# Antibody Fv design against a DUF2922 domain-containing protein

Target, the DUF2922 domain-containing protein of *Allisonella histaminiformans*: MAETKKLKMVFSTDANTHLNLTIPNPKEGLTLAGAREAATSMIPVLMTSKGAKAAALDRAVLVTTTEEELQ

Starting Fv (H: marks the heavy chain and L: the light, each numbered sequentially): VH: QVQLVQSGPEVKKPGASVKVSCKASGYISVVSSISWVRQAPGQGLEWLGWINLNSGKTNYAQKFQGRVTMTTDTSTSTASMELRSLRSDDTAVYYCARLLQFTMFEDEPHSITLSDPWGQGTLVTVSS VL: DIQMTQSPVSLSASVGDRVTITCRASQSISKSLNWYQQKPGRAPKLLIYYASILHTGGPSRFSGRGSETEFSLTISSLQPEDFATYYCQQTYKRPPTFGQGTKLEIK

The two are predicted to dock like this:
Amino acid sequence: MAETKKLKMVFSTDANTHLNLTIPNPKEGLTLAGAREAATSMIPVLMTSKGAKAAALDRAVLVTTTEEELQ
Amino acid sequence: QVQLVQSGPEVKKPGASVKVSCKASGYISVVSSISWVRQAPGQGLEWLGWINLNSGKTNYAQKFQGRVTMTTDTSTSTASMELRSLRSDDTAVYYCARLLQFTMFEDEPHSITLSDPWGQGTLVTVSS
Amino acid sequence: DIQMTQSPVSLSASVGDRVTITCRASQSISKSLNWYQQKPGRAPKLLIYYASILHTGGPSRFSGRGSETEFSLTISSLQPEDFATYYCQQTYKRPPTFGQGTKLEIK
């Protein structure tokens, strides 16, 4: 049995587009407040390949994938 | 807004050990690792390893395996790197940097790894 | 390990010049290449990631291109603050290795 976690983050950009990220291995017990703080620290780096700058976090989703071997 | 502040310069003799600390201001631990890179005087950049701030899992460059230990203290938002059995050619500025790893989805997924920001650097001098 | 070779190792140029620095990988690294700028006495600073994405706040005169094994950094009109050493770094495979650097000096 295996369980993996990923954090999906959707940012709005200054070009009225969206920037979708997936981050592996987020902190255990991650809260929305924690995700917003992480997003604030990332926004100064993030830009799309077309030059749109990340502006704000619109949503954050914790995705858990569980694999169970049949027996 | 994230800043990494490193401990002060060190002078060591051959055979000693050194520990360099890197304290994060702001919120880096939720999704980040700390990478350690050194630069000998007048030389280029050399990666030593990284540590995941959430799990404490480490990845060391093979050259430093057995001589380096990286640790974290989440209560103080501090990462540390210890280098043992120092030699004169370990004289360098040692940098920590926040390592971000993520997949960005545009027309196709882009696997991205980058280092930003960097600490100010810590000069370690090894001389007899 | 993947070796990264930068060319030239040093370069003299004047303000206003167009400058191109190259970086060659010893094997394909897709687009997993970053460029860093380092001024004397200072830490490296991220300039470009994923071969061509300019870091937010970076000057638009900087551009990156390339994929697989051949990459370049171009400064379209050199400014006084651009005199620095530039490093490429591959992040495709561990250990993430750097090029040896290109020192850009004022002519």

All structures and binding outcomes here are computed predictions, not measurements.

## 1. H:Y27W and H:E106F

The variant with H:Y27W and H:E106F scores far below its parent, the starting design. In CDR-H1, tryptophan lies against target G34 and E37 but lacks tyrosine's hydrogen bond to E37. In CDR-H3, phenylalanine still touches target T48 but cannot replace glutamate's hydrogen bonds to the backbone and side chain of S49, probably a costly loss.

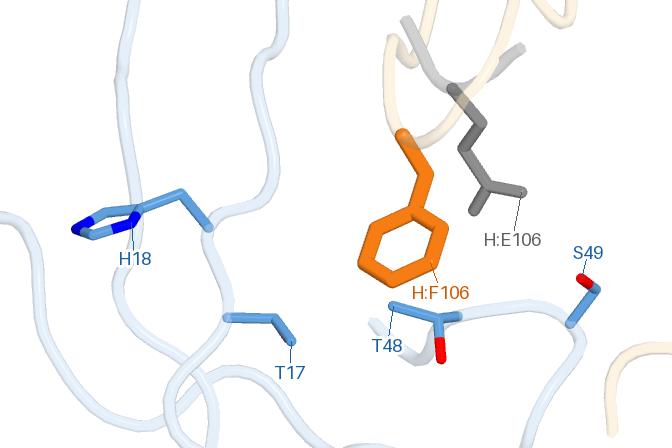
H:E106F, with the old side chain gray, the new one orange, and target T17, H18, T48 and S49 blue. Here and below, any dashes link polar atoms that lie close in one sampled model; the description keeps to bonds found in a majority of the models.

## 2. H:V30W and H:V31R

H:V30W with H:V31R makes binding much less likely, by the model. In the parent, H:V30 forms a backbone hydrogen bond with target K27, H:V31 touches target I23, and both rest against helix residue A38. The variant cannot be placed reliably, so its contacts are unknown, though these larger side chains may simply not fit.

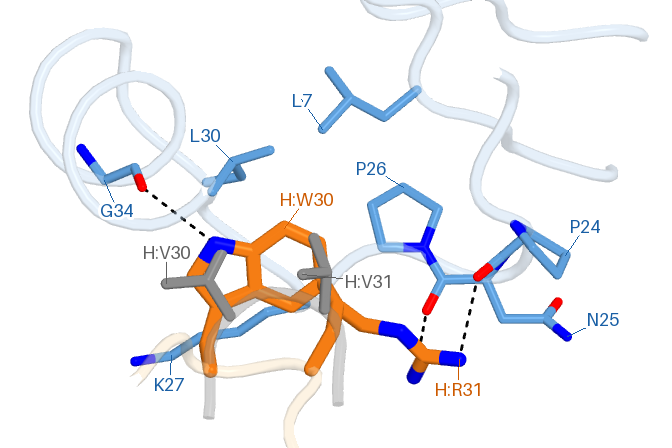
H:V30W and H:V31R near target P24, N25, P26, K27, L30 and G34.

## 3. H:Y27F and H:E106L

Combining H:Y27F and H:E106L puts the design far below the parent. Phenylalanine loses contact with target E37, leucine keeps T48 but not S49, and H:D116 comes away from target V45. As in variant 1, a hydrophobic residue replaces H:E106, which suggests that the S49 loop needs a polar partner there.

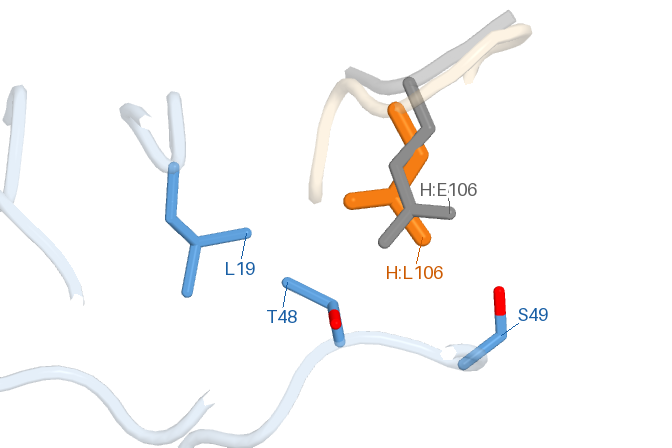
H:E106L beside target L19, T48 and S49.

## 4. H:D116M and L:H55L

With H:D116M and L:H55L, the design scores below the parent. These CDR-H3 and CDR-L2 positions touch target V45 both before and after, but H:L114 loses V45 and H:F105 loses target T22. Surrounding a valine with more hydrophobic groups seems here to disturb existing packing.

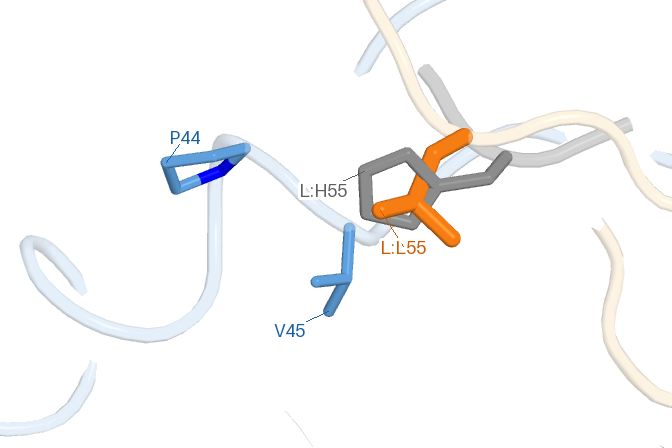
L:H55L next to target P44 and V45.

## 5. H:Y27E and H:Q101K

The model rates H:Y27E plus H:Q101K as far less likely to bind than the parent. It finds no dependable binding arrangement. Glutamate would put a negative charge near target E37, tyrosine's former partner, while lysine adds a charge where CDR-H3 only grazes target I23 and P24. Repulsion from E37 is plausible, but either mutation could be responsible.

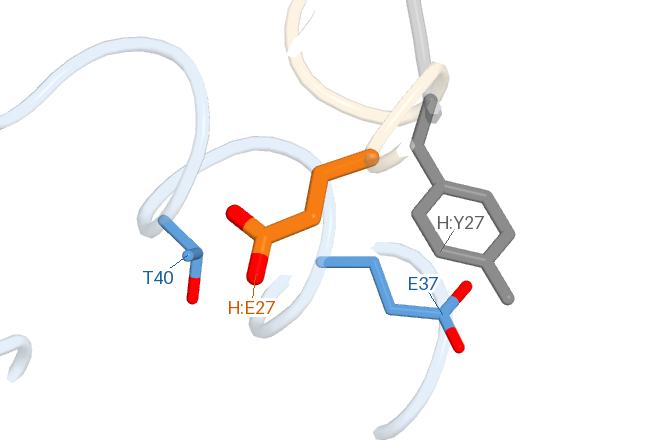
H:Y27E near target E37 and T40, with the variant overlaid on the parent's pose.

## 6. H:M104E and L:Y49I

Together, H:M104E and L:Y49I score far below the parent. Glutamate keeps methionine's contact with target L19 and adds T48, but brings a charge to a hydrophobic neighbour. Isoleucine touches target M47 without the framework tyrosine's hydrogen bond to its backbone. Despite new contacts at target N25 and S49, CDR-H3 appears to loosen: H:T103 loses its backbone bond to target T22, and H:F105 its packing against N20 and T22.

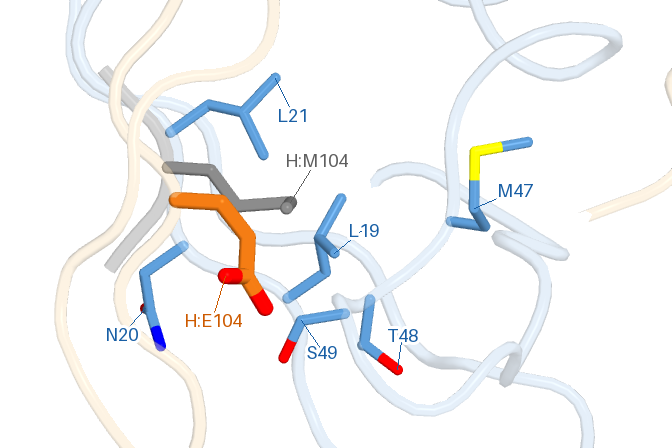
H:M104E among target L19, N20, L21, M47, T48 and S49.

## 7. H:N54A and H:T103S

A large drop below the parent follows from H:N54A and H:T103S. Alanine in CDR-H2 still touches target K27, and serine retains the backbone bond to target T22, so the direct contacts do not explain it. H:F105 does stop packing against target N20 and T22, perhaps because the branched threonine helps hold the loop in an extended shape.

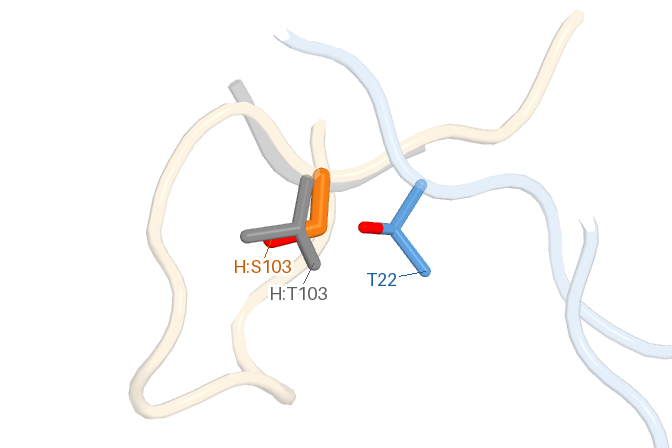
H:T103S opposite target T22.

## 8. H:Y27G and L:I53R

The variant with H:Y27G and L:I53R scores above the parent and replaces it, carrying both mutations forward. Where isoleucine only rests against target M47 and S49, arginine hydrogen-bonds to the M47 backbone and still touches S49. Nearby, L:T56 trades contact with target K53 for a backbone bond to P44. Glycine gives up the hydrogen bond to target E37, which therefore looks dispensable. Better CDR-L2 anchoring may explain the gain, although neither mutation is tested alone.

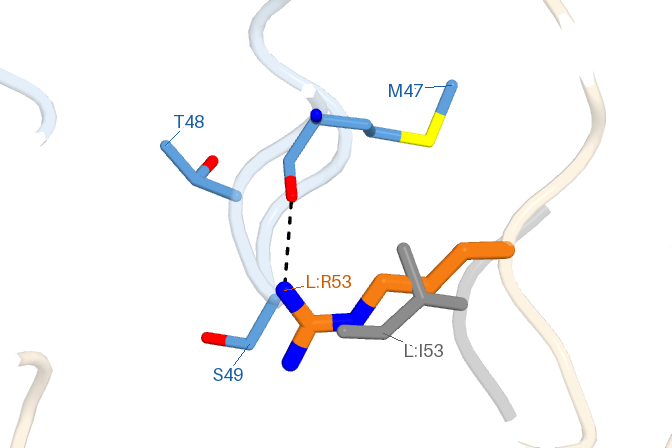
L:I53R beside target M47, T48 and S49.

## 9. H:V30P and H:R98I

H:V30P and H:R98I leave the design less likely to bind than the new parent, by the model. Proline still touches target L30 and G34, but it has no amide hydrogen, and the backbone bond to K27 disappears. Isoleucine makes no lasting contact in place of arginine's hydrogen bonds to target S41, and H:V2 loses S41 too. Either set of lost bonds could account for the decline.

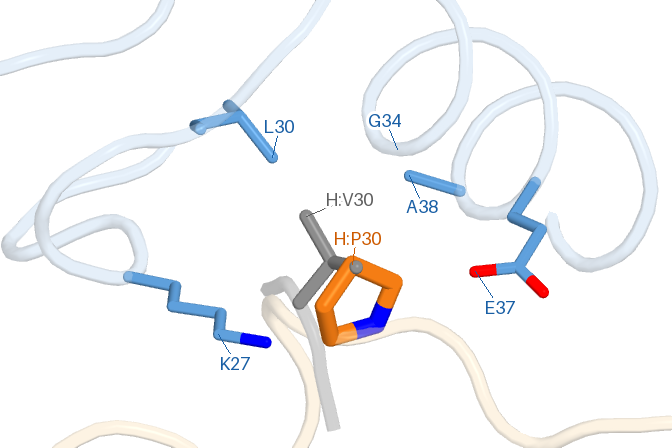
H:V30P near target K27, L30, G34, E37 and A38.

## 10. H:F105R and L:R53Y

Pairing H:F105R with L:R53Y gives a variant that scores far below the parent. H:R105 keeps the backbone bond to target N20 but none of the ring's packing along N20, L21 and T22. L:Y53 spreads across target M47, T48 and S49 without bonding to the M47 backbone. That broader contact apparently cannot offset the losses.

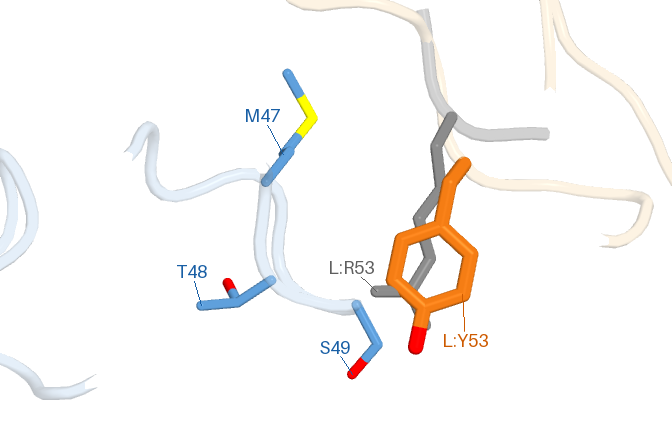
L:R53Y alongside target M47, T48 and S49.

## 11. H:F105E and L:L54P

With H:F105E and L:L54P, the design is more likely to bind, by the model, and becomes the parent. Glutamate preserves the backbone bond to target N20, lies against N20 and L21, and hydrogen-bonds to T22, whose hydroxyl suits a carboxylate. Proline settles against target M47, which leucine only brushes, and may stiffen CDR-L2. Elsewhere, H:F102 reaches target M42, L:H55 reaches P44, and L:Y49 bonds to the backbone of target L46. The two mutations' contributions cannot be separated.

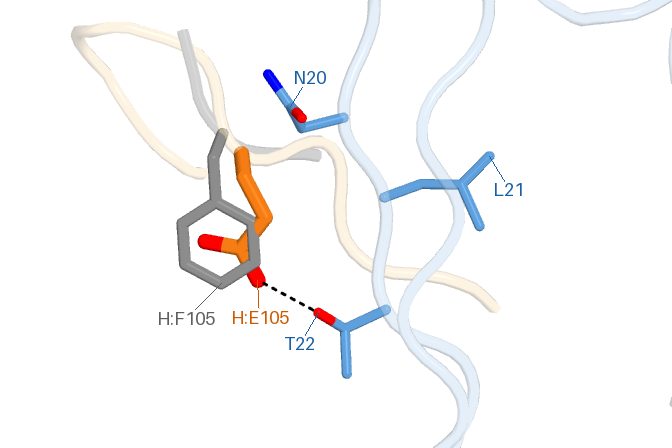
H:F105E against target N20, L21 and T22.

## 12. H:V30T and H:E106H

The combination of H:V30T and H:E106H falls far below the parent. Threonine holds the backbone bond to target K27 but loses G34 and A38. Histidine leaves target T48 and S49 and merely skims N20, while H:E105 loses target L21. The S49 hydrogen bonds are again the likeliest cause, since variants 1 and 3 also lack them.

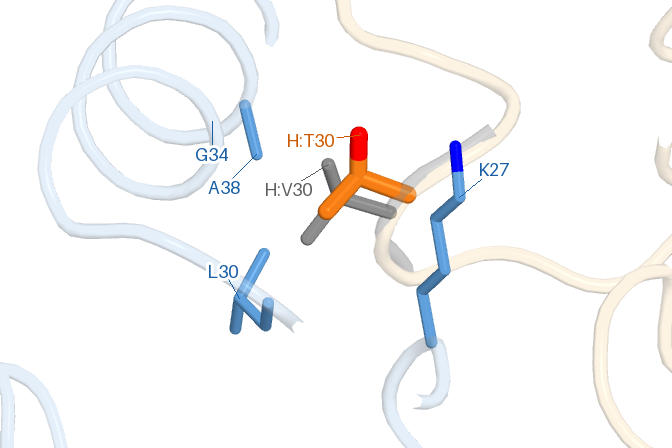
H:V30T with target K27, L30, G34 and A38.

## 13. H:G26H and H:L114F

Modelled binding is much less likely with H:G26H and H:L114F than with the parent. Position H:26 stays at the fringe of target E37, and phenylalanine touches target V45 as leucine does. However, H:F102 loses target M42, and H:E105 loses its L21 contact and T22 hydrogen bond. The added bulk may shift CDR-H3, or CDR-H1 may need glycine's flexibility.

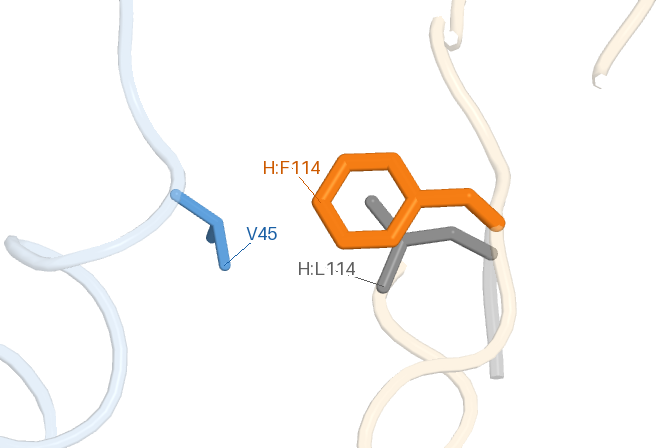
H:L114F next to target V45.

## 14. H:G27Y and H:V30A

H:G27Y with H:V30A scores about level with the parent, which is retained. The restored tyrosine lies against target G34 and E37, while alanine keeps the backbone bond to K27 but sheds valine's contacts with L30, G34 and A38. Either the changes offset each other, or these side chains matter little while the backbone bond holds.

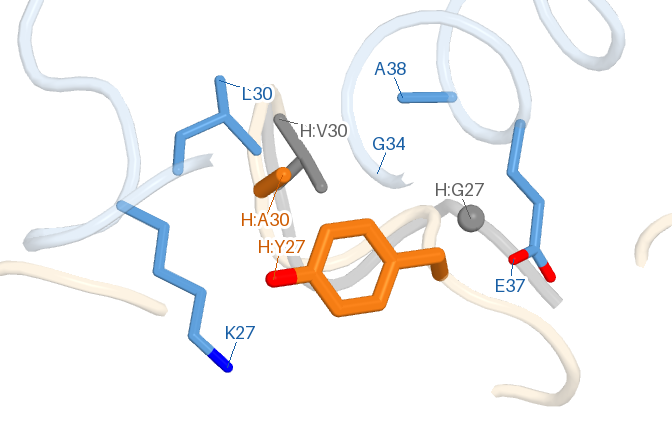
H:V30A and H:G27Y near target K27, L30, G34, E37 and A38.

## 15. H:G26N and H:F102I

The variant carrying H:G26N and H:F102I scores below the parent. Asparagine, like glycine, hardly reaches target E37. Isoleucine keeps target L21 and picks up I23, but loses M42 and L46. The aromatic ring probably spans this hydrophobic patch better, though removing the glycine may also contribute.

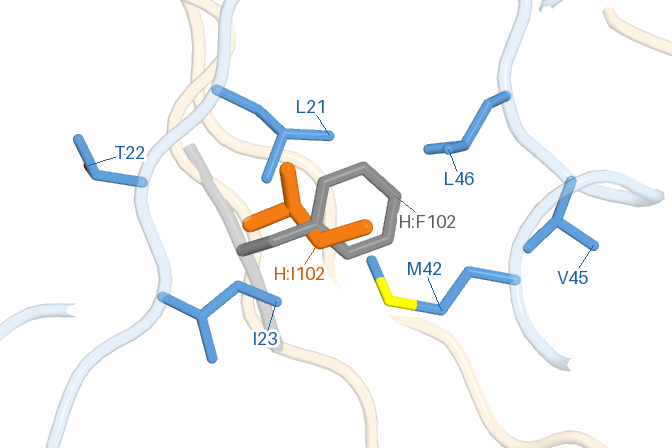
H:F102I among target L21, I23, M42, V45 and L46.

## The final design

Variant 11 is the best overall and scores far above the starting design. It carries H:Y27G, H:F105E, L:I53R and L:L54P, and its interface is predicted with confidence.

Final sequence: VH: QVQLVQSGPEVKKPGASVKVSCKASGGISVVSSISWVRQAPGQGLEWLGWINLNSGKTNYAQKFQGRVTMTTDTSTSTASMELRSLRSDDTAVYYCARLLQFTMEEDEPHSITLSDPWGQGTLVTVSS VL: DIQMTQSPVSLSASVGDRVTITCRASQSISKSLNWYQQKPGRAPKLLIYYASRPHTGGPSRFSGRGSETEFSLTISSLQPEDFATYYCQQTYKRPPTFGQGTKLEIK

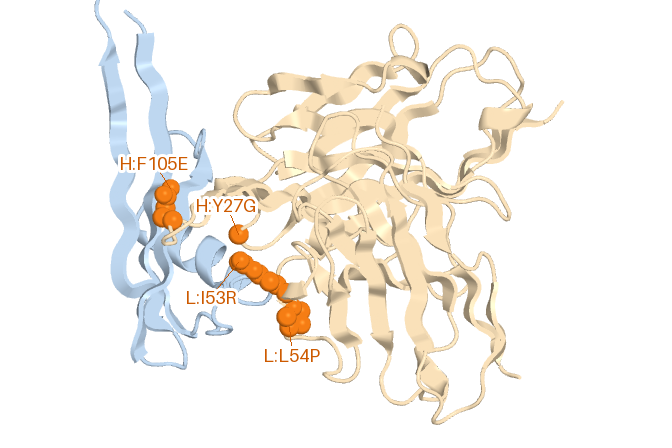
The final complex, with the target pale blue, the binder pale orange, and side chains that differ from the start as orange spheres.

## What this target wants from a binder

Because the mutations come in pairs, preferences at single positions are inferences. Along the target strand from L19 to I23, the predictions favor CDR-H3 backbone pairing through H:T103 and H:E105, with the glutamate also bonding to target T22. They favor hydrophobic support around it: an aromatic ring at H:102, methionine at H:104, and leucines at H:100 and H:114.

At the target loop from P44 to S49, the favored side chains form hydrogen bonds. H:E106 engages S49, and every variant replacing it scores far lower. L:Y49, L:R53 and L:T56 bond to the loop's backbone, while L:P54 and L:H55 pack beside it. Around the target helix, the model prefers arginine at H:98 for S41, and compact residues at H:30 and H:31 that preserve the backbone bond to K27. H:27 needs no large side chain.

The predictions argue against proline at H:30, extra bulk at H:30, H:31 or H:114, negative charge at H:27 or H:104, arginine at H:105, and trading the hydrogen bonds to target S41, M47 and S49 for hydrophobic contact.